Nanobody design against the bacterial divalent-cation tolerance protein CutA

This site on CutA mixes aromatic and aliphatic side chains with glutamates and arginines. A binder has to cover the nonpolar surface while giving a partner to any charge it shields from water. All structures and binding outcomes here come from prediction, not measurement.

Target sequence: MAAPLPWLVVTTVGSREQAQQLARTIVHLQLAACAQIEAIESIYRWRGEVLEGSEFRVLFKTQPARYAQIEAAIRQHHPYELPAIHALATCAADPAYAAWVTENSAGKGDHVPTGDLL

Starting nanobody: QVQLVESGGGLVQAGGSLRLSCAASGLTLSDYSVGWFRQAPGKEREFVAAIRFYDRITYADSVKGRFTISRDNSKNTQYLQMNSLKPEDTAVYYCAAVYNPRRSLEENADYWGQGTQVTVSS

In silico complex, binder last:
Amino acid sequence: MAAPLPWLVVTTVGSREQAQQLARTIVHLQLAACAQIEAIESIYRWRGEVLEGSEFRVLFKTQPARYAQIEAAIRQHHPYELPAIHALATCAADPAYAAWVTENSAGKGDHVPTGDLL
Amino acid sequence: QVQLVESGGGLVQAGGSLRLSCAASGLTLSDYSVGWFRQAPGKEREFVAAIRFYDRITYADSVKGRFTISRDNSKNTQYLQMNSLKPEDTAVYYCAAVYNPRRSLEENADYWGQGTQVTVSS
Repeated sequence: MAAPLPWLVVTTVGSREQAQQLARTIVHLQLAACAQIEAIESIYRWRGEVLEGSEFRVLFKTQPARYAQIEAAIRQHHPYELPAIHALATCAADPAYAAWVTENSAGKGDHVPTGDLL
Repeated sequence: QVQLVESGGGLVQAGGSLRLSCAASGLTLSDYSVGWFRQAPGKEREFVAAIRFYDRITYADSVKGRFTISRDNSKNTQYLQMNSLKPEDTAVYYCAAVYNPRRSLEENADYWGQGTQVTVSS
């Protein structure tokens, strides 16, 4: 009965337009209730080198049950050759917020249970 | 000096097969995301297939099940096996490579080959 604690699913892209496009796609599919976009600077290792760049982080608020689906959808629409995609579990959440996240991340193809009037 | 050189194109009848090669010099293909693109006359260049980082293989929907991409590291060469060829596969095929994992082959390839012509007759 209680809504599960939300997860934050995190990815990064190279431009604000890419972040907005990805965010709209995922929220439209109901794989996340919300997407937040923030400008970041990254310093990272690749093939023995240290590289850097400006990026945009996208934080999706979703239910744990959607992780496999949202990961696949993010990968499908992601502009990077090696996208960073991972989840962070929350240890506590406001119950009304958790309920809202669950209601709005049911997935576009999910079958809404028909009520039993019996 | 980095070069990507495509070969193996030619004229083939519908239903036939060709194997394209992309031989690299000046870079090690296994350090790159490497793929194939094609461009038919009057059309935009489109993605065909790639071996991406950590050997993740992707295909365009239009070639899935008919084309197979592979790499031979000892020869520093990537291959595109094209089976069940159709007239709509007629195009110049290009090999492309990208080094940075936060770039995209489709938008930001670092290197391109000169292309090899594939013509599929009906």

Numbering runs sequentially along each chain and follows no antibody scheme. In the starting model, the binder's CDR3 lies against target Tyr44, Trp46, Arg47, Glu55 and the stretch from Tyr80 to Leu82, while CDR1 and CDR2 also reach target Glu81. Each mutant is built on and compared with the reference, the best design up to that point.

1. Tyr99Phe and Arg103Ser alter CDR3, where the tyrosine rests against target Trp46 and Arg47 and the arginine bonds backbone to backbone with target Glu81. The pair leaves the nanobody a stronger predicted binder and becomes the reference. Phe99 keeps the ring contacts and adds target Glu49, while Ser103 retains the backbone bond. Losing the hydroxyl may let the ring settle better, although either change could be responsible.

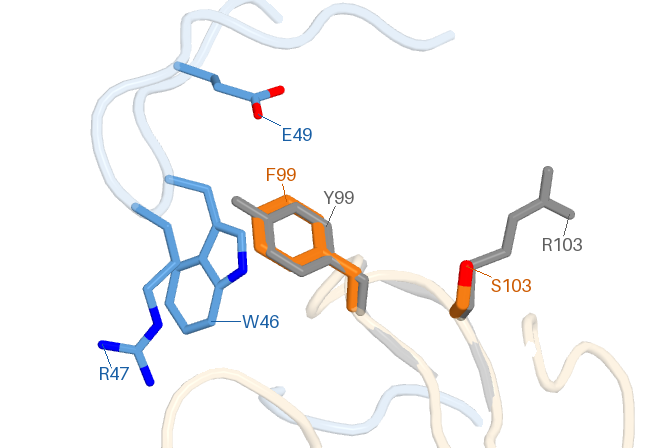
Tyr99Phe and Arg103Ser, with old side chains in gray, new ones in orange, and target Trp46, Arg47 and Glu49 in blue. Only one of the repeated predictions is pictured each time, with dashes for its possible hydrogen bonds; some don't hold up in repeat predictions, and the text doesn't count them.

2. Arg56Trp in CDR2 joins Val98Lys, Phe99Gln and Arg102Asn in CDR3. Arg56 meets target Arg75 and the Glu81 backbone, Val98 touches target Glu81, and Phe99 covers target Trp46, Arg47 and Glu49. Arg102 forms a salt bridge with target Glu55 and contacts Ser42, Tyr44 and Tyr80. If these changes are introduced, binding is predicted to weaken, so the reference stands. Trp56 lies against target Arg75 and Pro83, but Lys98 only grazes Glu81, Gln99 keeps just a backbone bond, and Asn102 has no salt bridge. The lost ring and charge pair are plausible causes.

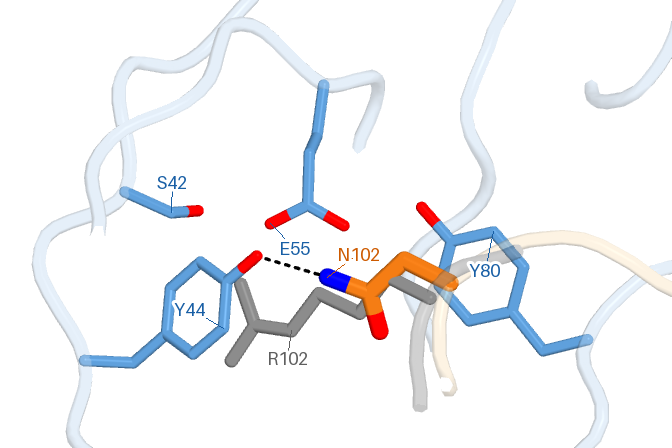
Arg102Asn with target Ser42, Tyr44, Glu55 and Tyr80.

3. Arg102Ala removes the side chain paired with target Glu55, and Ser103Leu enlarges a residue that meets target Glu81 through its backbone. If the binder takes on both, its modelled engagement is impaired, and neither is kept. Leu103 preserves the backbone bond, whereas Ala102 reaches only target Tyr80. A methyl group probably cannot replace a long cation that lies along aromatic rings and ends at a carboxylate.

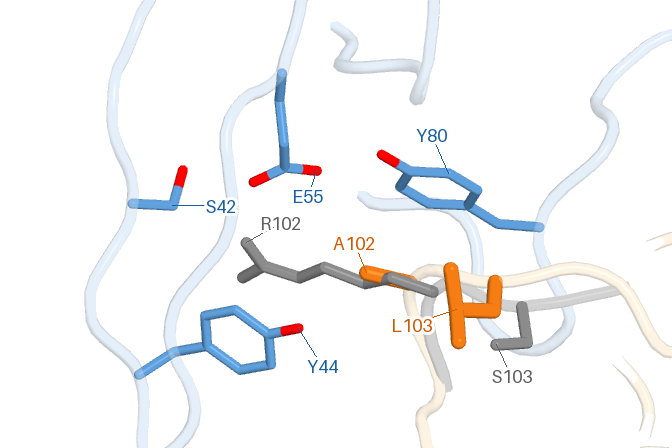
Arg102Ala and Ser103Leu with target Ser42, Tyr44, Glu55 and Tyr80.

4. Asp31Trp, Phe53Leu, Thr58Tyr and Ser103Phe span all three loops. Asp31 pairs with target Arg47, Phe53 sits against target Trp46, Glu81 and Leu82, Thr58 has no lasting contact, and Ser103 makes its backbone bond. The combination greatly weakens predicted binding and is dropped. No reliable bound arrangement emerges, so contacts cannot show whether the lost charge, the lost ring or the added bulk matters most.

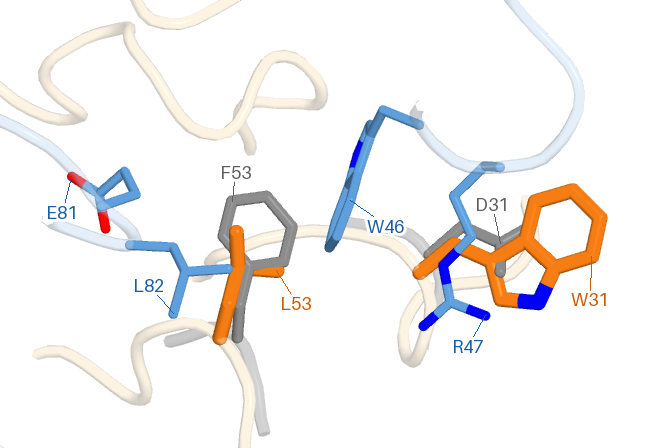
Phe53Leu and Asp31Trp with target Trp46, Arg47, Glu81 and Leu82.

5. Pro101Val, Ser103Tyr and Glu107His all fall in CDR3. Pro101 nestles against target Trp46 and Leu82 and pairs its backbone with those of Glu81 and Leu82. Ser103 also bonds to target Glu81, and Glu107 brushes target Gln18. The changes leave a far weaker predicted binder, which is set aside. The model cannot place it with confidence. Proline's ring may normally hold the loop in shape for backbone pairing, but its effect is not isolated.

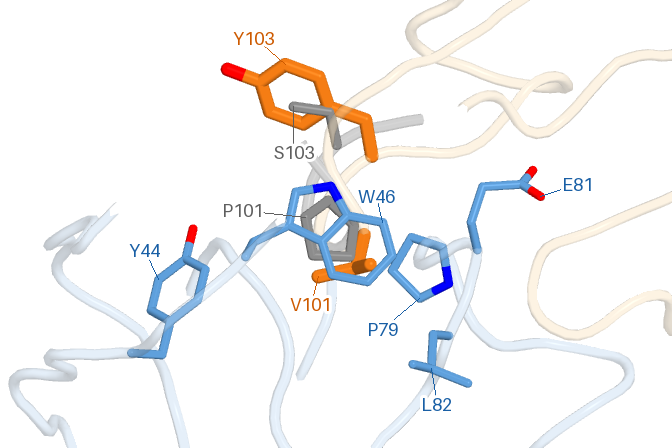
Pro101Val and Ser103Tyr with target Tyr44, Trp46, Pro79, Glu81 and Leu82.

6. Arg52His, Asn100Ile and Pro101Trp replace CDR2's salt bridge partner for target Glu81, an amide bonded to target Tyr44, and the proline beside target Trp46. With these introduced, binding is expected to weaken sharply, and the reference stays. The complex is too uncertain to read. Histidine is shorter than arginine and mostly neutral, so it may serve the glutamate poorly, while tryptophan may reshape CDR3.

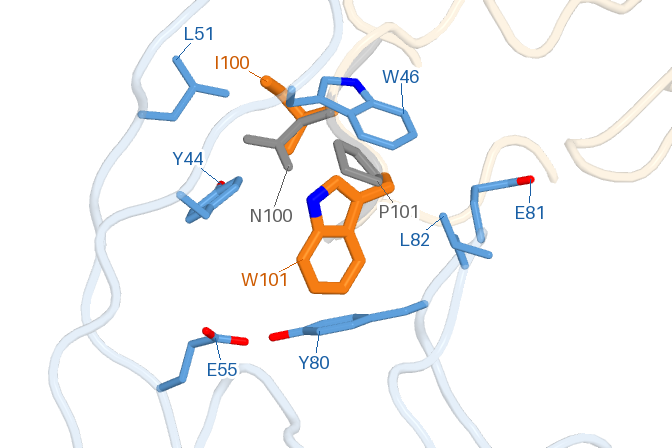
Pro101Trp and Asn100Ile with target Tyr44, Trp46, Tyr80, Glu81 and Leu82.

7. Arg52Thr, Phe99Tyr and Ser104Asp change the arginine paired with target Glu81, the ring on target Trp46, Arg47 and Glu49, and a serine that skims target Pro79 and Glu81. With all three, predicted engagement is impaired, and none is carried forward. Thr52 scarcely reaches target Glu81, Asp104 puts a negative charge near it, and Tyr99 gives up target Glu49. Trading attraction for repulsion around Glu81 is a likely cost.

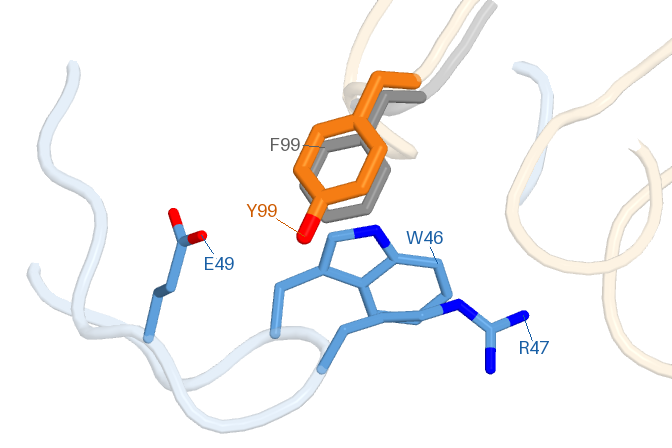
Phe99Tyr with target Trp46, Arg47 and Glu49.

8. Ser33His in CDR1 and Asn100Trp in CDR3 put rings in place of small polar groups that hydrogen-bond to target Glu81 and Tyr44, respectively. The pair severely weakens computed binding and is discarded. There is no dependable placement to inspect. Crowding is a reasonable guess, since both original side chains already reach the target.

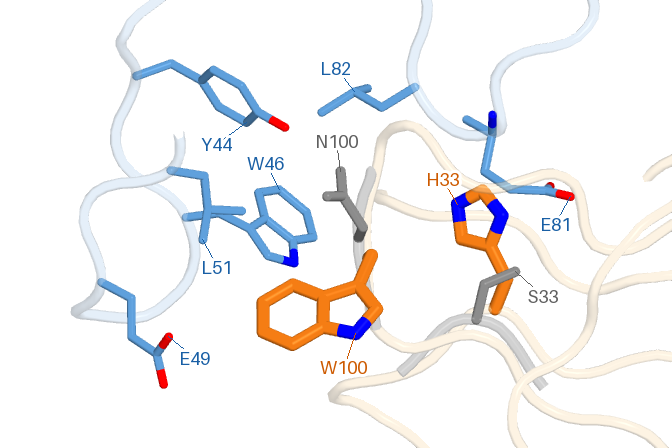
Asn100Trp and Ser33His with target Tyr44, Trp46, Glu49, Leu51, Glu81 and Leu82.

9. Ser103Arg restores the starting residue at the backbone bond to target Glu81, and Ser104Asp alters its neighbor at the fringe of target Pro79 and Glu81. They leave the nanobody a weaker predicted binder, so both serines remain. Arg103 keeps the bond, and Asp104 again sits near the Glu81 carboxylate. Repulsion would fit both this result and mutant 7, though the arginine may contribute.

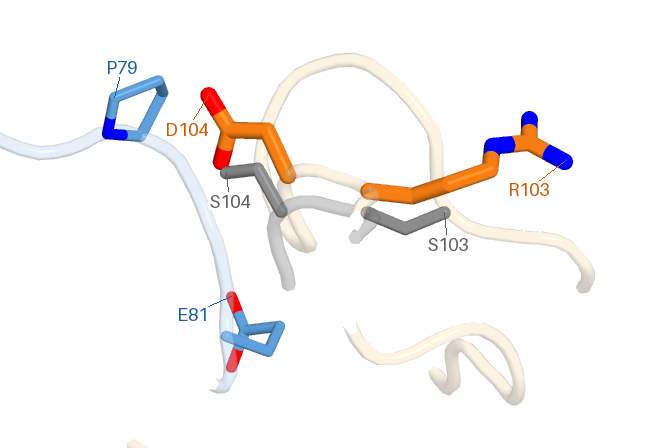
Ser103Arg and Ser104Asp with target Pro79 and Glu81.

10. Ile57Phe changes a CDR2 residue with no regular contact, while Val98Lys and Asn100Val change residues that meet target Glu81 and Tyr44, respectively. If all are introduced, predicted binding stays about the same, and the reference is retained. Phe57 makes no stable contact, Lys98 and Val100 hardly touch the target, and binder Pro101 loses its packing against target Leu82. New hydrogen bonds from binder Ser104 to target Pro79 and binder Glu107 to target Gln18 may compensate. The Asn100 hydrogen bond appears dispensable in this setting.

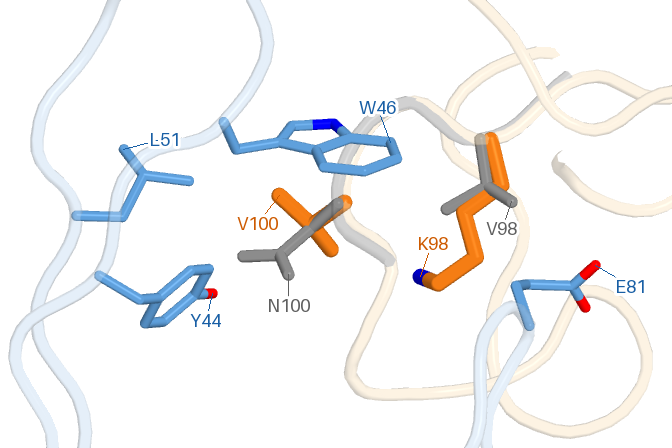
Asn100Val and Val98Lys with target Tyr44, Trp46, Leu51 and Glu81.

11. Pro101Arg, Ser103Ile, Ser104Ala and Glu106Gln rework CDR3 around target Glu81. Pro101 and Ser103 bond to its backbone, Ser104 grazes it, and Glu106 holds a like charge nearby. If the binder takes these on, its expected engagement is heavily impaired, so they are dropped. No trustworthy complex results. Any relief from neutralizing Glu106 is presumably outweighed, perhaps by a flexible, charged residue in the proline's nonpolar seat.

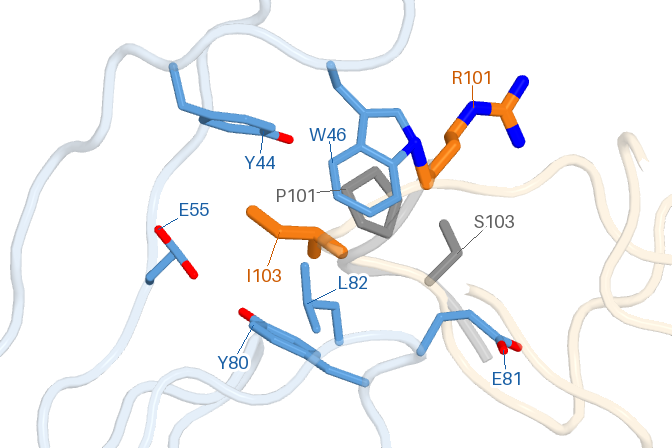
Pro101Arg and Ser103Ile with target Tyr44, Trp46, Glu55, Tyr80, Glu81 and Leu82.

12. Arg56Gln, Pro101Phe, Leu105Lys and Glu106Tyr also surround target Glu81. Arg56 and Pro101 bond to its backbone, Leu105 offers it a main-chain hydrogen bond, and Glu106 lies near its charge. The set greatly weakens predicted binding and is not kept. The binder's position is unresolved, leaving the cause open, although proline replacement again accompanies a large loss.

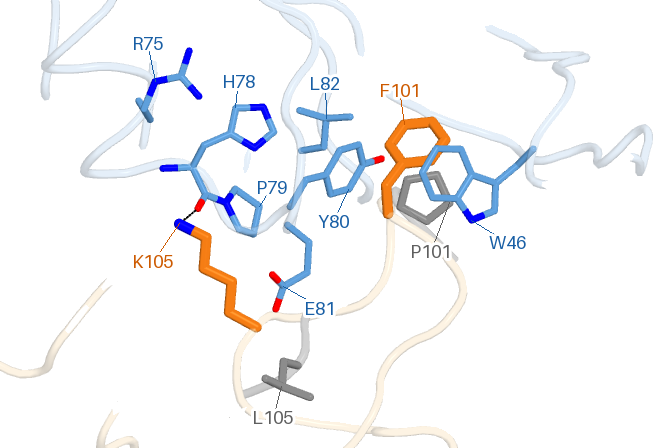
Pro101Phe and Leu105Lys with target Trp46, Arg75 and His78 through Leu82.

13. Phe99Met replaces the ring on target Trp46, Arg47 and Glu49, and Ser103Asn changes the residue backbone-bonded to target Glu81. They leave a weaker binder in the prediction, and the reference holds. Both positions keep their backbone bonds, but the Met99 side chain rests only on target Arg47. Binder Asp31 gains a hydrogen bond to that arginine, while binder Asn100 loses its bond to target Tyr44. A flexible chain probably covers this patch less well than a flat ring.

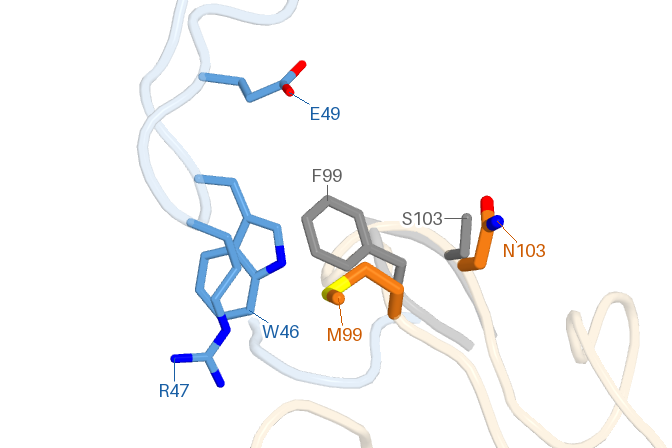
Phe99Met and Ser103Asn with target Trp46, Arg47 and Glu49.

14. Pro101Phe and Ser104Arg enlarge the proline on target Trp46 and Leu82 and the serine at the edge of target Pro79. Once they are introduced, modelled binding weakens, and neither is adopted. Phe101 keeps the backbone pairing and adds target Tyr44 and Tyr80, while Arg104 lies on target Pro79 and bonds to the His78 backbone. However, binder Arg56, Asn100 and Arg102 lose hydrogen bonds to target Glu81, Tyr44 and Ser42, respectively. The ring can fit, then, but the added bulk seems to unsettle surrounding polar contacts.

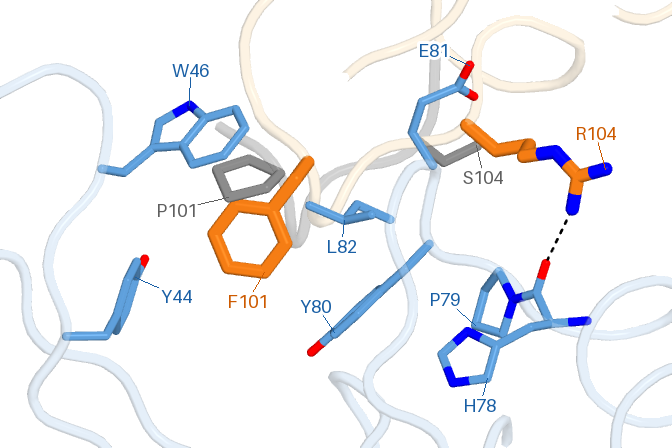
Pro101Phe and Ser104Arg with target Tyr44, Trp46 and His78 through Leu82.

15. Tyr54Met and Thr58Leu lie in CDR2, where the tyrosine leans on target Leu82 and the threonine has no persistent partner. With both, predicted engagement is preserved, and the reference is unchanged. Met54 still touches Leu82 and Leu58 gains nothing, suggesting that a nonaromatic hydrophobic group can serve at 54. Binder Arg56 loses its bond to target Glu81, possibly offset by binder Glu106 no longer sitting near that charge.

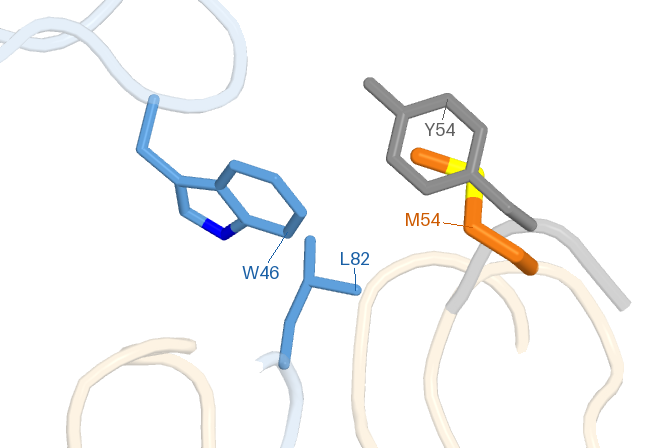
Tyr54Met with target Trp46 and Leu82.

16. Phe53Pro, Val98Ile and Arg102Lys change the ring against target Trp46, Glu81 and Leu82, the valine on target Glu81, and the cation paired with target Glu55. Together they strengthen predicted binding and become the reference. Pro53 and Ile98 keep their predecessors' partners. Lys102 holds the salt bridge and lies along target Tyr44 and Tyr80, without the bond to Ser42. Binder Asp31 gains packing on target Arg47 as binder Pro101 eases off target Leu82. A better fit to much the same surface is plausible, but no single change can take the credit.

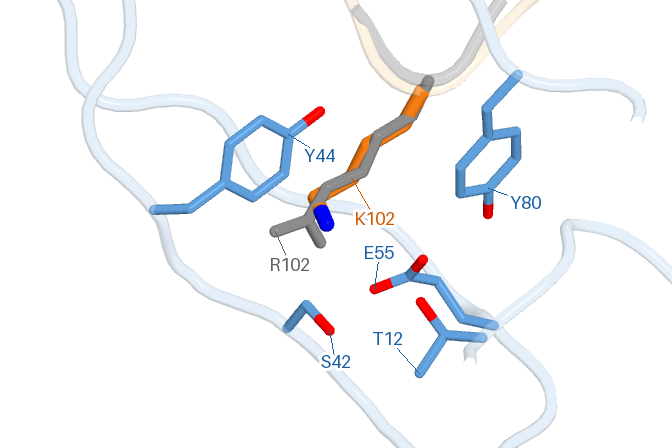
Arg102Lys with target Thr12, Ser42, Tyr44, Glu55 and Tyr80.

17. Pro53Asn, Tyr59Asp and Phe99Ile replace the proline against target Trp46, Glu81 and Leu82, a CDR2 tyrosine that brushes target Leu118, and the ring over target Trp46, Arg47 and Glu49. They leave a much weaker predicted binder and are discarded. Asn53 makes only glancing contact, Asp59 has no steady partner, and Ile99 keeps just its backbone bond. Binder Asn100 also loses its bond to target Tyr44. Uncovering Trp46 from both loops at once probably explains much of the loss.

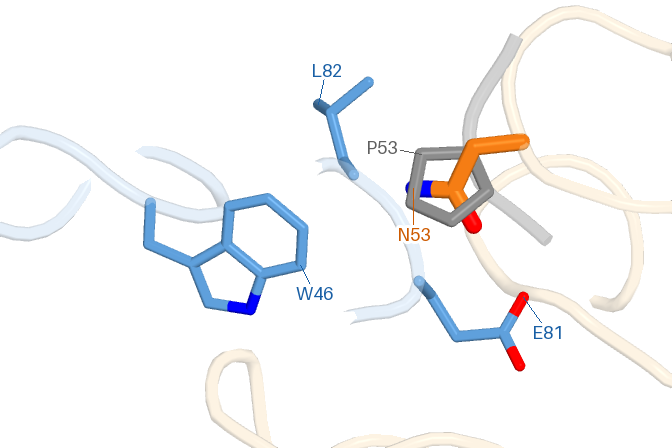
Pro53Asn with target Trp46, Glu81 and Leu82.

18. Leu29Phe changes a CDR1 residue with no lasting target contact, and Ser103Lys adds a positive charge at the backbone bond to target Glu81. If both are introduced, computed binding stays about the same, so the reference stands. Phe29 remains off the interface and Lys103 makes the same bond, consistent with neither side chain having a direct partner.

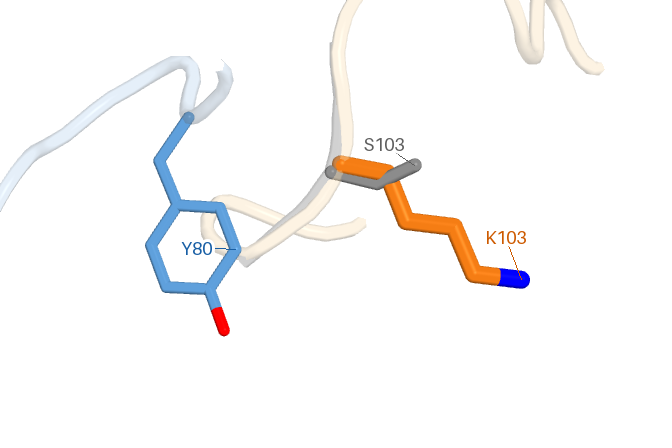
Ser103Lys with target Tyr80.

19. Leu29Phe and Ser103Lys return alongside Glu107Thr and Asn108Glu in CDR3. Ser103 bonds to target Glu81, Glu107 just reaches target Gln18, and Leu29 and Asn108 have no regular partners. If the binder takes on all four, its predicted engagement is enhanced, and this mutant becomes the reference. Lys103 keeps the backbone bond, and the other new residues make no stable contact. Comparison with mutant 18 points to the changes at 107 and 108, at least in this background, but the contacts do not explain the gain.

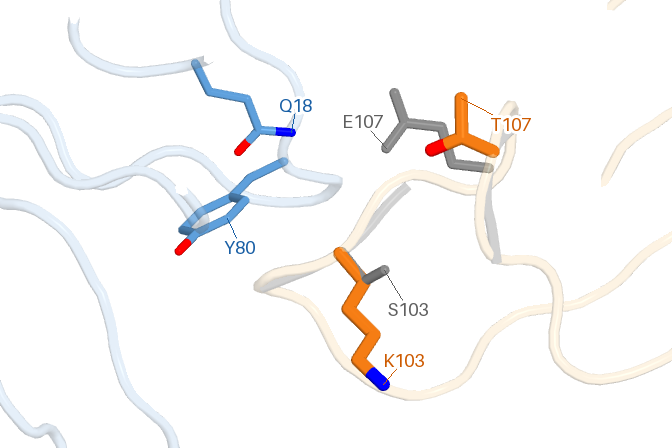
Ser103Lys and Glu107Thr with target Gln18 and Tyr80.

Mutant 19 is the best design overall, with a confidently modelled interface and far better predicted binding than the start. Relative to the starting nanobody, it carries Leu29Phe, Phe53Pro, Val98Ile, Tyr99Phe, Arg102Lys, Arg103Lys, Glu107Thr and Asn108Glu.

Final sequence: QVQLVESGGGLVQAGGSLRLSCAASGLTFSDYSVGWFRQAPGKEREFVAAIRPYDRITYADSVKGRFTISRDNSKNTQYLQMNSLKPEDTAVYYCAAIFNPKKSLETEADYWGQGTQVTVSS

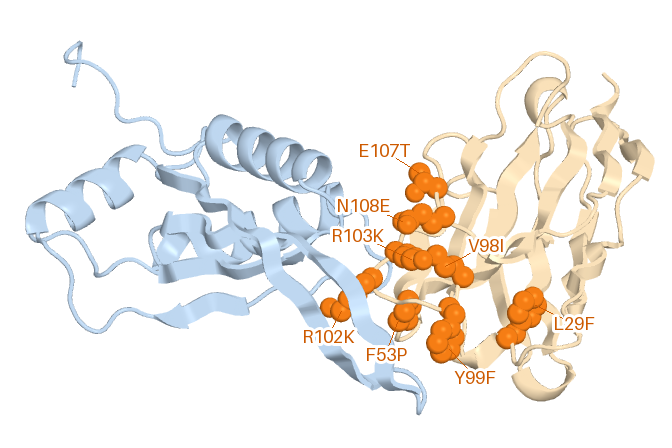
The whole final complex, with the target in pale blue, the binder in pale orange and side chains that differ from the start as orange spheres.

The predictions favor a binder that surrounds target Glu81 with polar partners and covers the nearby Trp46 and Leu82. On the binder, that means a cation such as Arg52, a small hydrogen-bonding residue such as Ser33, and backbone bonds from positions 101, 103 and 105. Nonpolar cover comes from phenylalanine at 99, proline at 101, proline or phenylalanine at 53, and hydrophobic residues at 54 and 98. Position 102 is best served by a long cation, lysine or arginine, that passes target Tyr44 and Tyr80 to reach Glu55. Serine and lysine both suit binder position 103.

The predictions disfavor aspartate at binder position 104, loss of the positive charge at 52 or 102, nonaromatic residues at 99, replacement of Pro101, and bulky rings at 33 and 100 together. Because the changes come in groups, each of these preferences is an inference.